Designing a Nanobody Against the RNA Polymerase Alpha Subunit C-Terminal Domain from Caballeronia

The most distinctive feature of this site is a leucine on the target that sits near the end of a helix, beside a phenylalanine and a glycine, where several binder side chains can meet it at once. The target is a DNA-directed RNA polymerase subunit alpha C-terminal domain-containing protein from Caballeronia. In bacteria, this domain helps the polymerase engage promoter DNA and regulatory proteins. Every structure and every binding effect described here is computed, not measured in a laboratory.

Target sequence: MTSEKRNYARPTRASLHLSKRVCTALDRAGLRTVDQIVTRSPRALLRSAGLGHRSVLEIEVALALFGLTLSSTEDEPNEQDR
Starting nanobody sequence: QVQLQESGGGLVQAGGSLRLSCAASGNTFNIVVMGWYRQAPGKEREFVASIASDGITIYADSVKGRFTISRDNAKNTVYLQMNSLKPEDTAVYYCAVVKLRGLYSPGLRKYWGQGTQVTVSS

Predicted structure:
Amino acid sequence: MTSEKRNYARPTRASLHLSKRVCTALDRAGLRTVDQIVTRSPRALLRSAGLGHRSVLEIEVALALFGLTLSSTEDEPNEQDR
Amino acid sequence: QVQLQESGGGLVQAGGSLRLSCAASGNTFNIVVMGWYRQAPGKEREFVASIASDGITIYADSVKGRFTISRDNAKNTVYLQMNSLKPEDTAVYYCAVVKLRGLYSPGLRKYWGQGTQVTVSS
Repeated sequence: MTSEKRNYARPTRASLHLSKRVCTALDRAGLRTVDQIVTRSPRALLRSAGLGHRSVLEIEVALALFGLTLSSTEDEPNEQDR
Repeated sequence: QVQLQESGGGLVQAGGSLRLSCAASGNTFNIVVMGWYRQAPGKEREFVASIASDGITIYADSVKGRFTISRDNAKNTVYLQMNSLKPEDTAVYYCAVVKLRGLYSPGLRKYWGQGTQVTVSS
């Protein structure tokens, strides 16, 4: 994971203000902290029950507000933002 | 595809103020977050502030209460009002925008400006 984000204290998952449905799906996936969430790629999240494209986008936008991103390590082509 | 133009940087004495602007042009459809980052010499780029299209703002702890981010949605322009500046605020400040990647790809795309120097003398 090579991002500009470094050494900031992570916000809590609650600080992301995600919808109840998304939080329930993240709980089922065992992703209770921002540190856990950012280890996943968008594609990996899409494979989780209850997380569709809109839910993953909700997570990504919320993370982006804190300068965070999901992992780019995945089975499909990655973003080329350096 | 998206071009970002920062302005408003410069030299200022400690305790002073500066206002940075960043105008996004080109393909500005589906911008969801605009924000500011900074990088001091020999240090890694760090988050400063962001604003969502719905007006929600987030600040790094080091600038909270001193800096204010705002945006003009019609102009796709983000501003950073920096008050009570300190020598440790000296850095190149970068504008960033985050867009939806596309109709058939999950994820977001981030675009960066070229940066504007802010120097705070003691």

Residues are numbered straight along each chain, not by an antibody scheme. The leucine is the target's Leu65. In the starting model, the binder's Val33 (CDR1), Phe47 (framework), and Ala52 and Ile58 (both CDR2) pack against it, while the side chain of Ser50 (CDR2) hydrogen-bonds to its backbone. CDR3 covers the neighboring helix: Leu100 meets the target's Leu57, Val98 meets Ala64, and Leu108 rests on Glu60 and Val61. Pro106 reaches Pro42 and Leu46 of the target. Each candidate below is compared with the parent, meaning the best design so far.

1. What happens when two neighbors in the binder's CDR3 both become acidic, Gly107 to Asp and Leu108 to Asp?
Prediction: the pair is predicted to be strongly deleterious, and the parent stays. In the parent, the backbone of Gly107 hydrogen-bonds to the target's Glu60, and Leu108 packs on Glu60 and Val61. With both swaps, the model finds no reliable placement on the target. A likely reason is charge: two new negative groups arrive beside a glutamate that is itself negative.

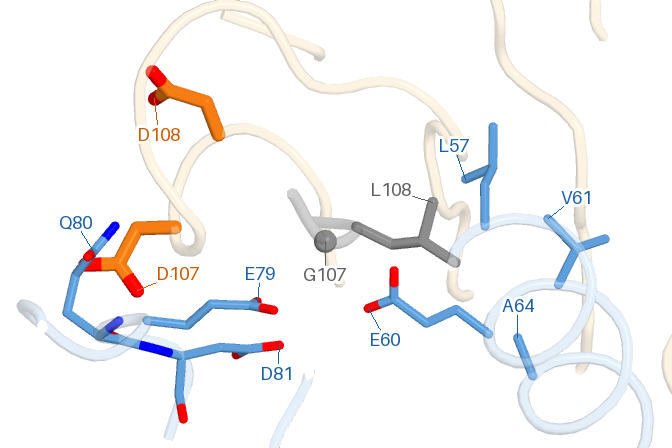
Gly107 to Asp and Leu108 to Asp, modeled on the earlier design's pose, with old side chains gray, new ones orange and target residues such as Glu60 and Val61 blue. In every panel, a dashed line is a polar contact in that particular model; the discussion ignores those that don't recur across predictions.

2. Can a long, charged side chain help at the edge of CDR2, with Ile56 to Arg in the binder?
Prediction: this swap is predicted to be beneficial, so it joins the parent. Ile56 makes only slight contact with the target's Leu65. Arg56 packs on that leucine properly and also hydrogen-bonds to the target's His17. The inference is that arginine offers both a long hydrocarbon stretch for the leucine and a polar end for the histidine.

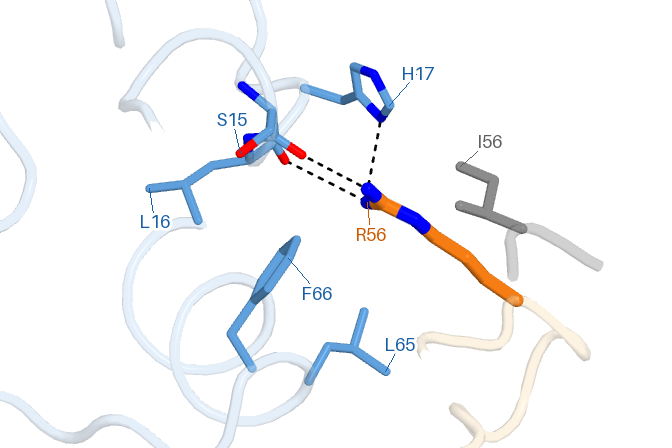
Ile56 to Arg, shown with the target's His17 and Leu65.

3. Does more grease over the central leucine help, with Ala52 to Leu in the binder's CDR2?
Prediction: the larger residue is predicted to be deleterious, and the parent is kept. Ala52 packs on the target's Leu65, whereas Leu52 only grazes Leu65 and Val61. Nearby, the binder's Phe47 loses its contact with the target's Gly67. Since this swap is tested alone, the result belongs to it; probably the space here suits a small side chain.

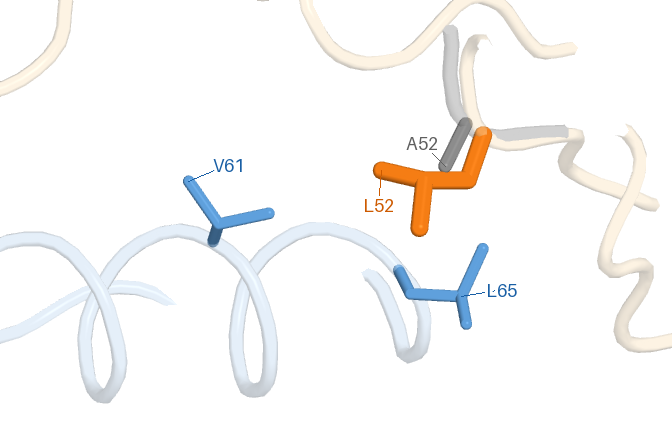
Ala52 to Leu, shown with the target's Val61 and Leu65.

4. What follows from two swaps toward smaller polar residues, Met34 to Thr in CDR1 and Arg101 to Asn in CDR3?
Prediction: together they are predicted to be beneficial, and both enter the parent. The contacts do not explain why. Neither Met34 nor Thr34 holds a steady contact with the target, and Asn101 gives up even the faint touch that Arg101 has with the target's Glu76. The gain cannot be assigned to either swap.

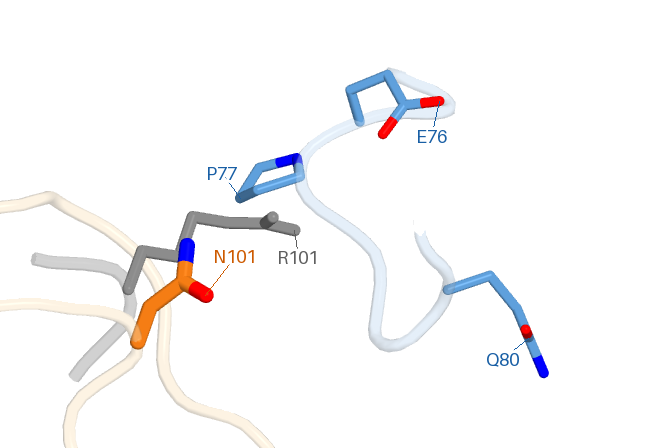
Arg101 to Asn, shown with the target's Glu76, Pro77 and Gln80.

5. Can two greasy contacts be made polar, with Val32 to Thr in CDR1 and Leu108 to Ser in CDR3?
Prediction: the effect is predicted to be neutral, so the parent does not change. Thr32 still packs on the target's Val61. Ser108 gives up the packing of Leu108 on Glu60 and Val61, but hydrogen-bonds to Glu60 through both its backbone and its side chain. The binder's Leu103 also gains a contact with the target's Arg54. New polar contacts may offset the lost packing.

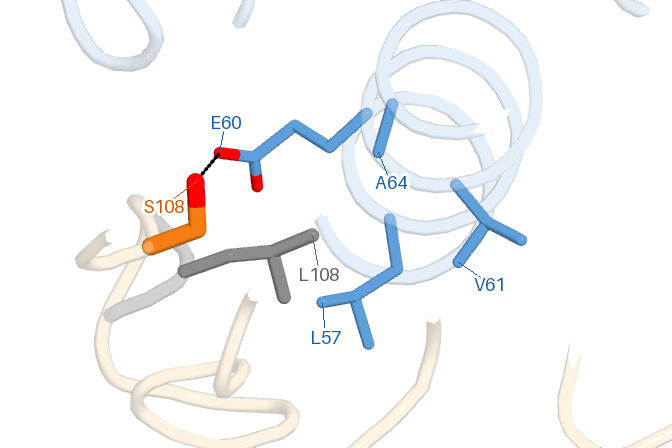
Leu108 to Ser, shown with the target's Glu60 and Val61.

6. Is there room for bulk at the tip of CDR3, with Ser105 to Tyr and Pro106 to Ile?
Prediction: expect little change; the pair is predicted to be neutral, and the parent remains. Tyr105 gains only a light touch on the target's Glu60. In this parent, Pro106 packs on the target's Leu46 and His53, and Ile106 keeps only His53. The two small changes may roughly cancel.

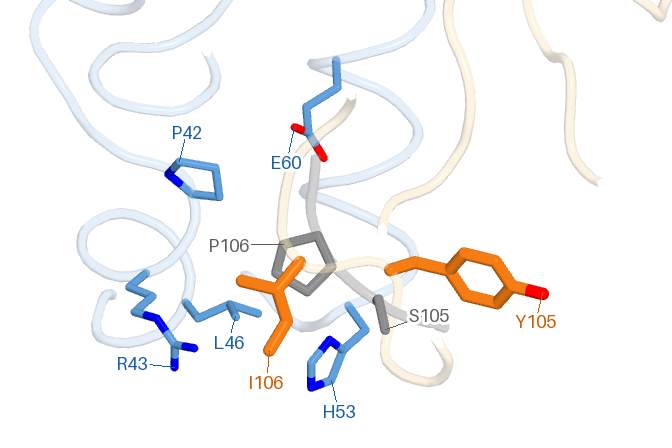
Ser105 to Tyr and Pro106 to Ile, shown with the target's Leu46, His53 and Glu60.

7. What if CDR3 is trimmed and reshaped over the helix, with Val98 to Ala and Leu100 to Ile?
Prediction: the combination is predicted to be beneficial and becomes the new parent. Ala98 has only a faint contact with the target's Ala64, where Val98 packs firmly. Ile100 holds on to the target's Leu57, and the whole binder shifts its pose. Less bulk at position 98 may permit that shift, but the trial does not separate the two swaps.

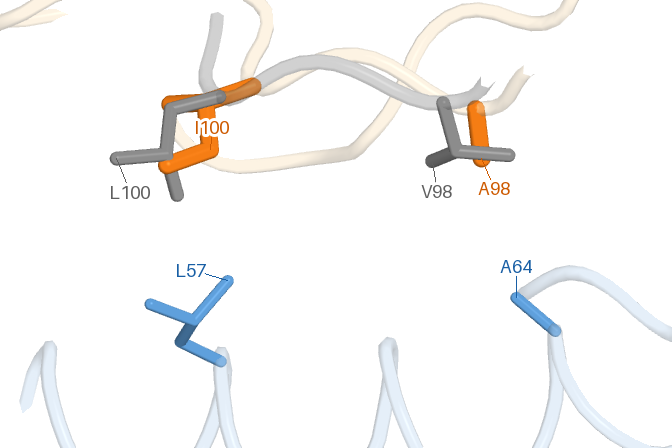
Val98 to Ala and Leu100 to Ile, shown with the target's Leu57 and Ala64.

8. Do two modest changes pass unnoticed, with Val32 to Thr in CDR1 and Ile51 to Leu in CDR2?
Prediction: they do not; the pair is predicted to be deleterious, and the parent stands. The contacts offer no clear reason. Thr32 still packs on the target's Val61, Leu51 touches Leu65 as lightly as Ile51 does, and the binder's Arg56 even gains packing on the target's His17.

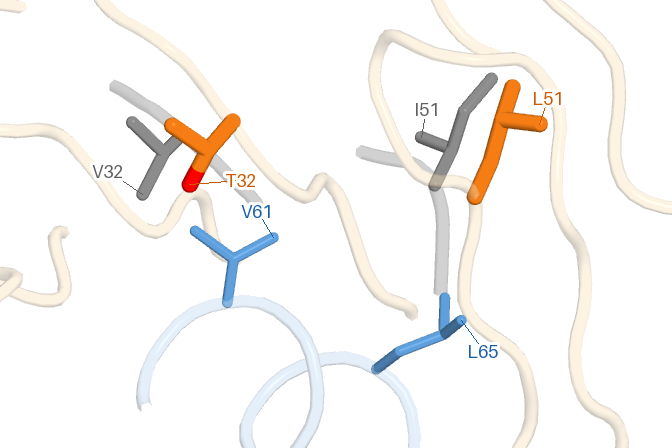
Val32 to Thr and Ile51 to Leu, shown with the target's Val61 and Leu65.

9. Can a lysine replace the small serine at the center of the site, with Ser50 to Lys in CDR2 alongside Ile100 to Val in CDR3?
Prediction: strongly deleterious is the predicted result, and the parent is retained. Ser50 packs on the target's Leu65 and hydrogen-bonds to its backbone, while Ile100 packs on Leu57. The candidate has no dependable pose. Lysine's length and charge probably suit this greasy spot poorly, though the swap at 100 is not ruled out as a contributor.

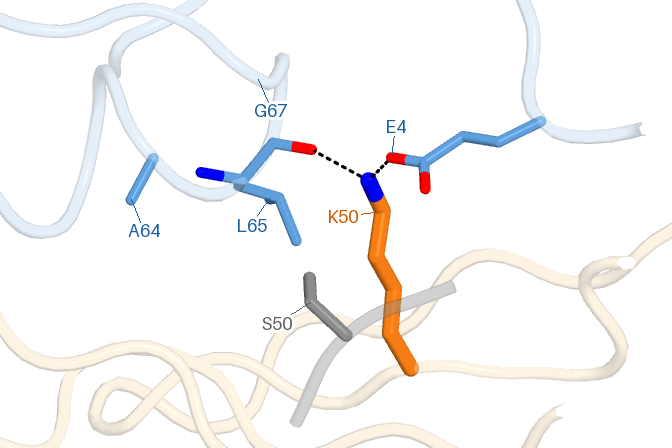
Ser50 to Lys, shown with the target's Ala64, Leu65 and Gly67.

10. Would an uncharged, greasy side chain do better there, with Ser50 to Met in CDR2 and Pro106 to Ala in CDR3?
Prediction: this candidate too is predicted to be strongly deleterious, leaving the parent in place. Again no trustworthy pose emerges. Methionine's side chain cannot make the hydrogen bond that Ser50 gives the backbone of the target's Leu65, which is a plausible cause. Pro106, which packs on the target's Pro42 and Leu46, changes as well, so the blame stays shared.

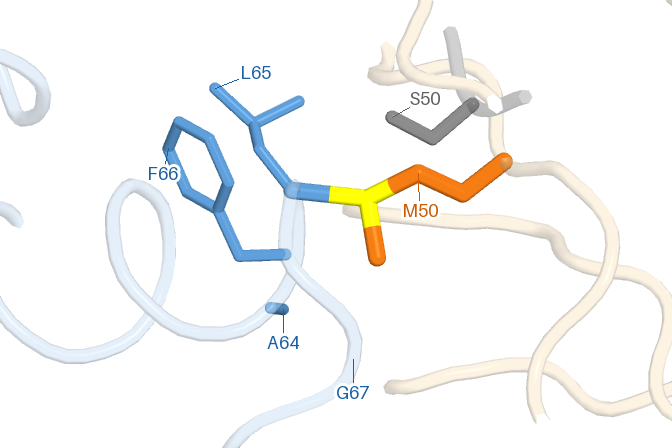
Ser50 to Met, shown with the target's Ala64, Leu65 and Phe66.

11. How does CDR2 take two adjacent changes, Ile51 to Tyr and Ala52 to Pro?
Prediction: the double swap is predicted to be strongly deleterious, and the parent holds. Pro52 still packs on the target's Leu65, but Tyr51 loses the light touch of Ile51 and the pose moves. The binder's Phe47 and Arg56 both leave Leu65, Arg56 turning to His17, and Pro106 loses the target's Pro42. The added bulk may be what pushes these neighbors away.

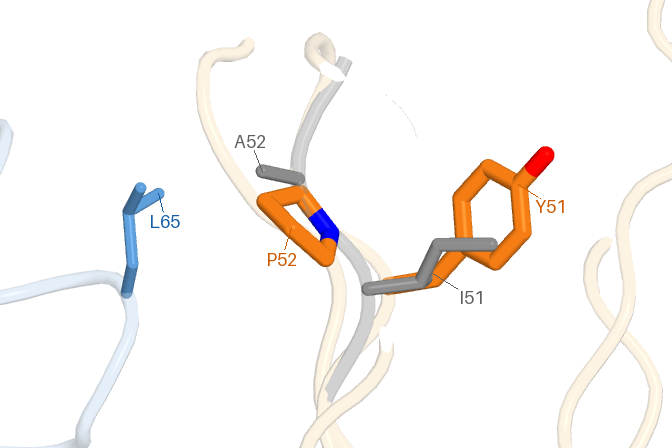
Ile51 to Tyr and Ala52 to Pro, with the old binder laid onto the new pose, shown with the target's Leu65.

12. Can a large aromatic and a positive charge find partners, with Val33 to Trp in CDR1 and Leu108 to Lys in CDR3?
Prediction: the outcome is predicted to be strongly deleterious, so the parent is unchanged. Val33 packs on the target's Ala64 and Leu65; Leu108 packs on Glu60 and hydrogen-bonds to it through its backbone. The model cannot place the changed binder with any confidence. Tryptophan is much larger than valine and may not fit, and lysine's opposite charge to Glu60 does not rescue the pair.

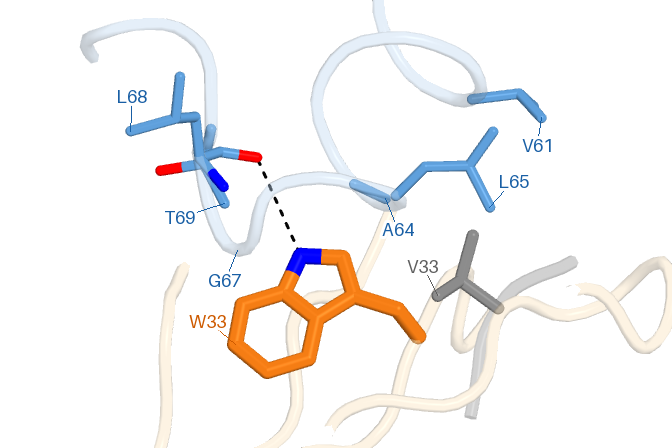
Val33 to Trp, shown with the target's Val61, Ala64 and Leu65.

13. Does an aromatic ring suit the end of CDR3, with Leu108 to Tyr, joined by Tyr59 to Phe beside CDR2?
Prediction: the pair is predicted to be deleterious, and the parent stays. Tyr108 packs on the target's Glu60 and Ala64, and its side chain hydrogen-bonds to the backbone of Leu68. Yet the backbone bond to Glu60 disappears, the pose shifts, and the binder's Phe47 leaves Leu65. Phe59 also drops Tyr59's faint touch on the target's Tyr8. The new contacts seem not to repay the lost ones.

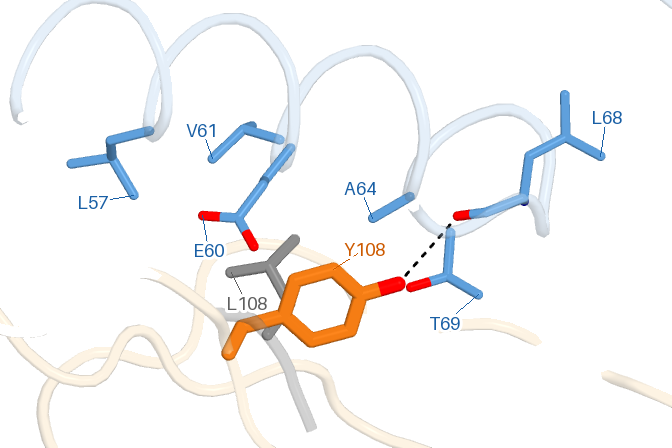
Leu108 to Tyr, shown with the target's Glu60, Ala64 and Leu68.

14. Can CDR2 become more greasy at its edge, with Arg56 to Tyr and Ile58 to Leu?
Prediction: strongly deleterious, as predicted for the two together, and the parent remains. Surprisingly, Tyr56 still packs on the target's Leu65, and Leu58 on Leu65 and Phe66. The visible loss is the contact between the binder's Ala52 and Leu65, which seems too little to explain so large an effect.

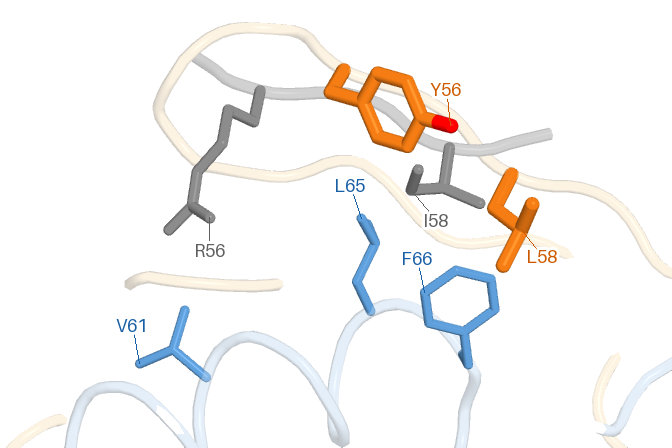
Arg56 to Tyr and Ile58 to Leu, shown with the target's Leu65 and Phe66.

15. Does a reversed charge matter at the rim, with Lys110 to Glu in CDR3 and Asn30 to Ser in CDR1?
Prediction: the two swaps are predicted to be neutral, and the parent is not replaced. Position 30 has no steady contact before or after. Lys110 lightly touches the target's Gly67 and Thr69, and Glu110 keeps only the touch on Thr69. Where so little is in contact, charge probably counts for little.

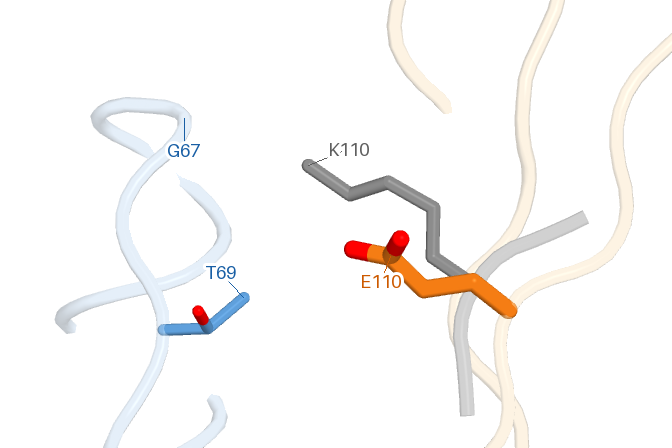
Lys110 to Glu, shown with the target's Gly67 and Thr69.

16. Are two conservative, greasy changes safe, with Ala52 to Val in CDR2 and Leu108 to Ile in CDR3?
Prediction: no, the pair is predicted to be strongly deleterious, and the parent carries on. Ala52's packing on the target's Leu65 and Leu108's contacts with Glu60 are no longer modeled with any certainty. Valine's extra bulk at position 52 is a plausible cause, but the swap at 108 could share it.

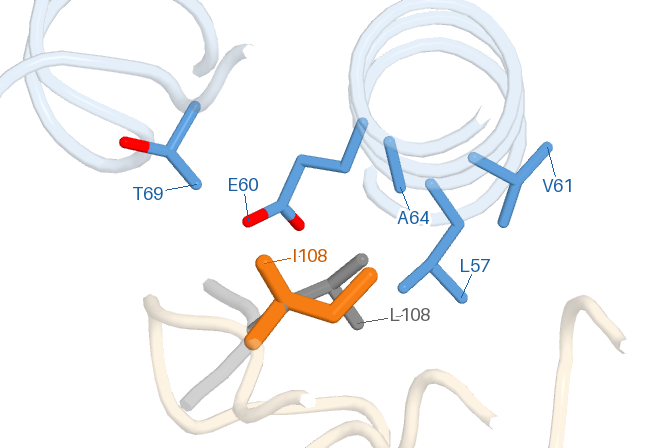
Leu108 to Ile, shown with the target's Glu60, Val61 and Ala64.

17. What do a slightly smaller residue in CDR2 and an acid in CDR3 do, with Ile58 to Val and Ile100 to Asp?
Prediction: the pair is predicted to be beneficial, and both swaps enter the parent. Val58 keeps its packing on the target's Leu65 and Phe66, and Asp100 still packs on Leu57. The binder's Val33 gains Val61, while the backbone of Gly107 lets go of Glu60. These contacts explain the gain only in part, and they do not show why an acid suits position 100.

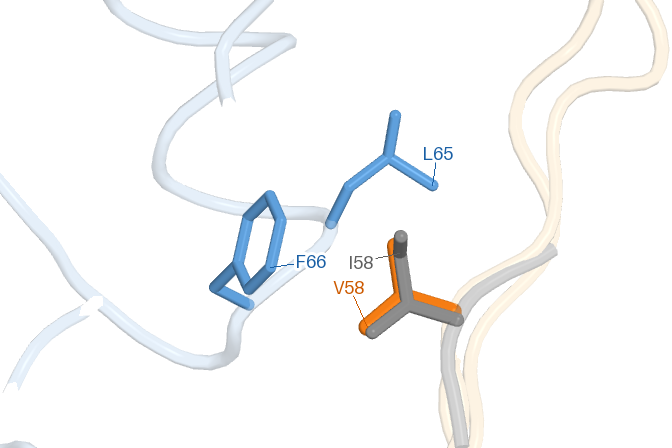
Ile58 to Val, shown with the target's Leu65 and Phe66.

18. Can the arginine in CDR2 give way to a rigid residue, with Arg56 to Pro, while CDR3 takes Pro106 to Ile?
Prediction: the change is predicted to be deleterious, and the parent is kept. Pro56 barely reaches the target's Leu65, where Arg56 packs well. Ile106 keeps Leu46 and adds Pro42, but the pose shifts. Proline's shorter side chain probably covers the leucine less well.

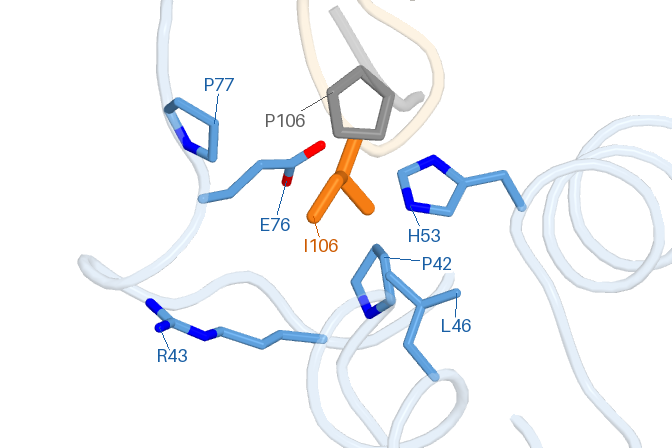
Pro106 to Ile, shown with the target's Pro42, Leu46 and His53.

The best design overall is therefore the parent that carries Met34 to Thr, Ile56 to Arg, Ile58 to Val, Val98 to Ala, Leu100 to Asp and Arg101 to Asn. Against the starting nanobody, it is predicted to be strongly beneficial, with a confidently modeled interface.

Final nanobody sequence: QVQLQESGGGLVQAGGSLRLSCAASGNTFNIVVTGWYRQAPGKEREFVASIASDGRTVYADSVKGRFTISRDNAKNTVYLQMNSLKPEDTAVYYCAVAKDNGLYSPGLRKYWGQGTQVTVSS

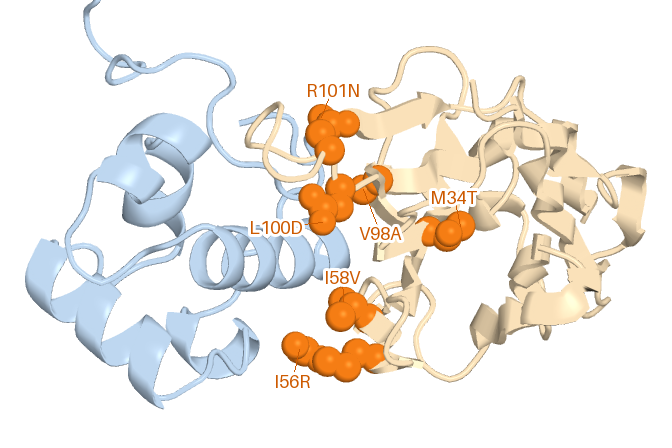
The whole final complex, with the target pale blue, the binder pale orange and the side chains that differ from the start shown as orange spheres.

What does this target want from a binder? Above all, the predictions favor close, small-scale packing around the target's Leu65. Position 50 favors serine, whose side chain bonds to that leucine's backbone; lysine and methionine both fail there, each with a second swap. Position 52 favors alanine. Leucine alone is worse, and proline and valine fail in pairs, so added bulk is best avoided. Position 56 favors arginine, the one clear gain from a single swap, although its hydrogen bond to His17 is absent from the final model and its packing on Leu65 remains. Position 58 accepts valine against Leu65 and Phe66.

Toward the helix, small greasy residues at 32 and 33 meet Val61 and Ala64. Threonine at 32 keeps its contact but has mixed outcomes, and tryptophan at 33 appears in a failed pair. At 108, leucine remains the favored choice beside Glu60; serine is tolerated, while aspartate, lysine, tyrosine and isoleucine all appear in losing pairs. Position 100 accepts isoleucine or aspartate over Leu57, for reasons still unclear. Proline at 106 packs on Leu46, and isoleucine there brings no gain. Framework residues Tyr37 and Phe47 also make contact, but no swap tests them.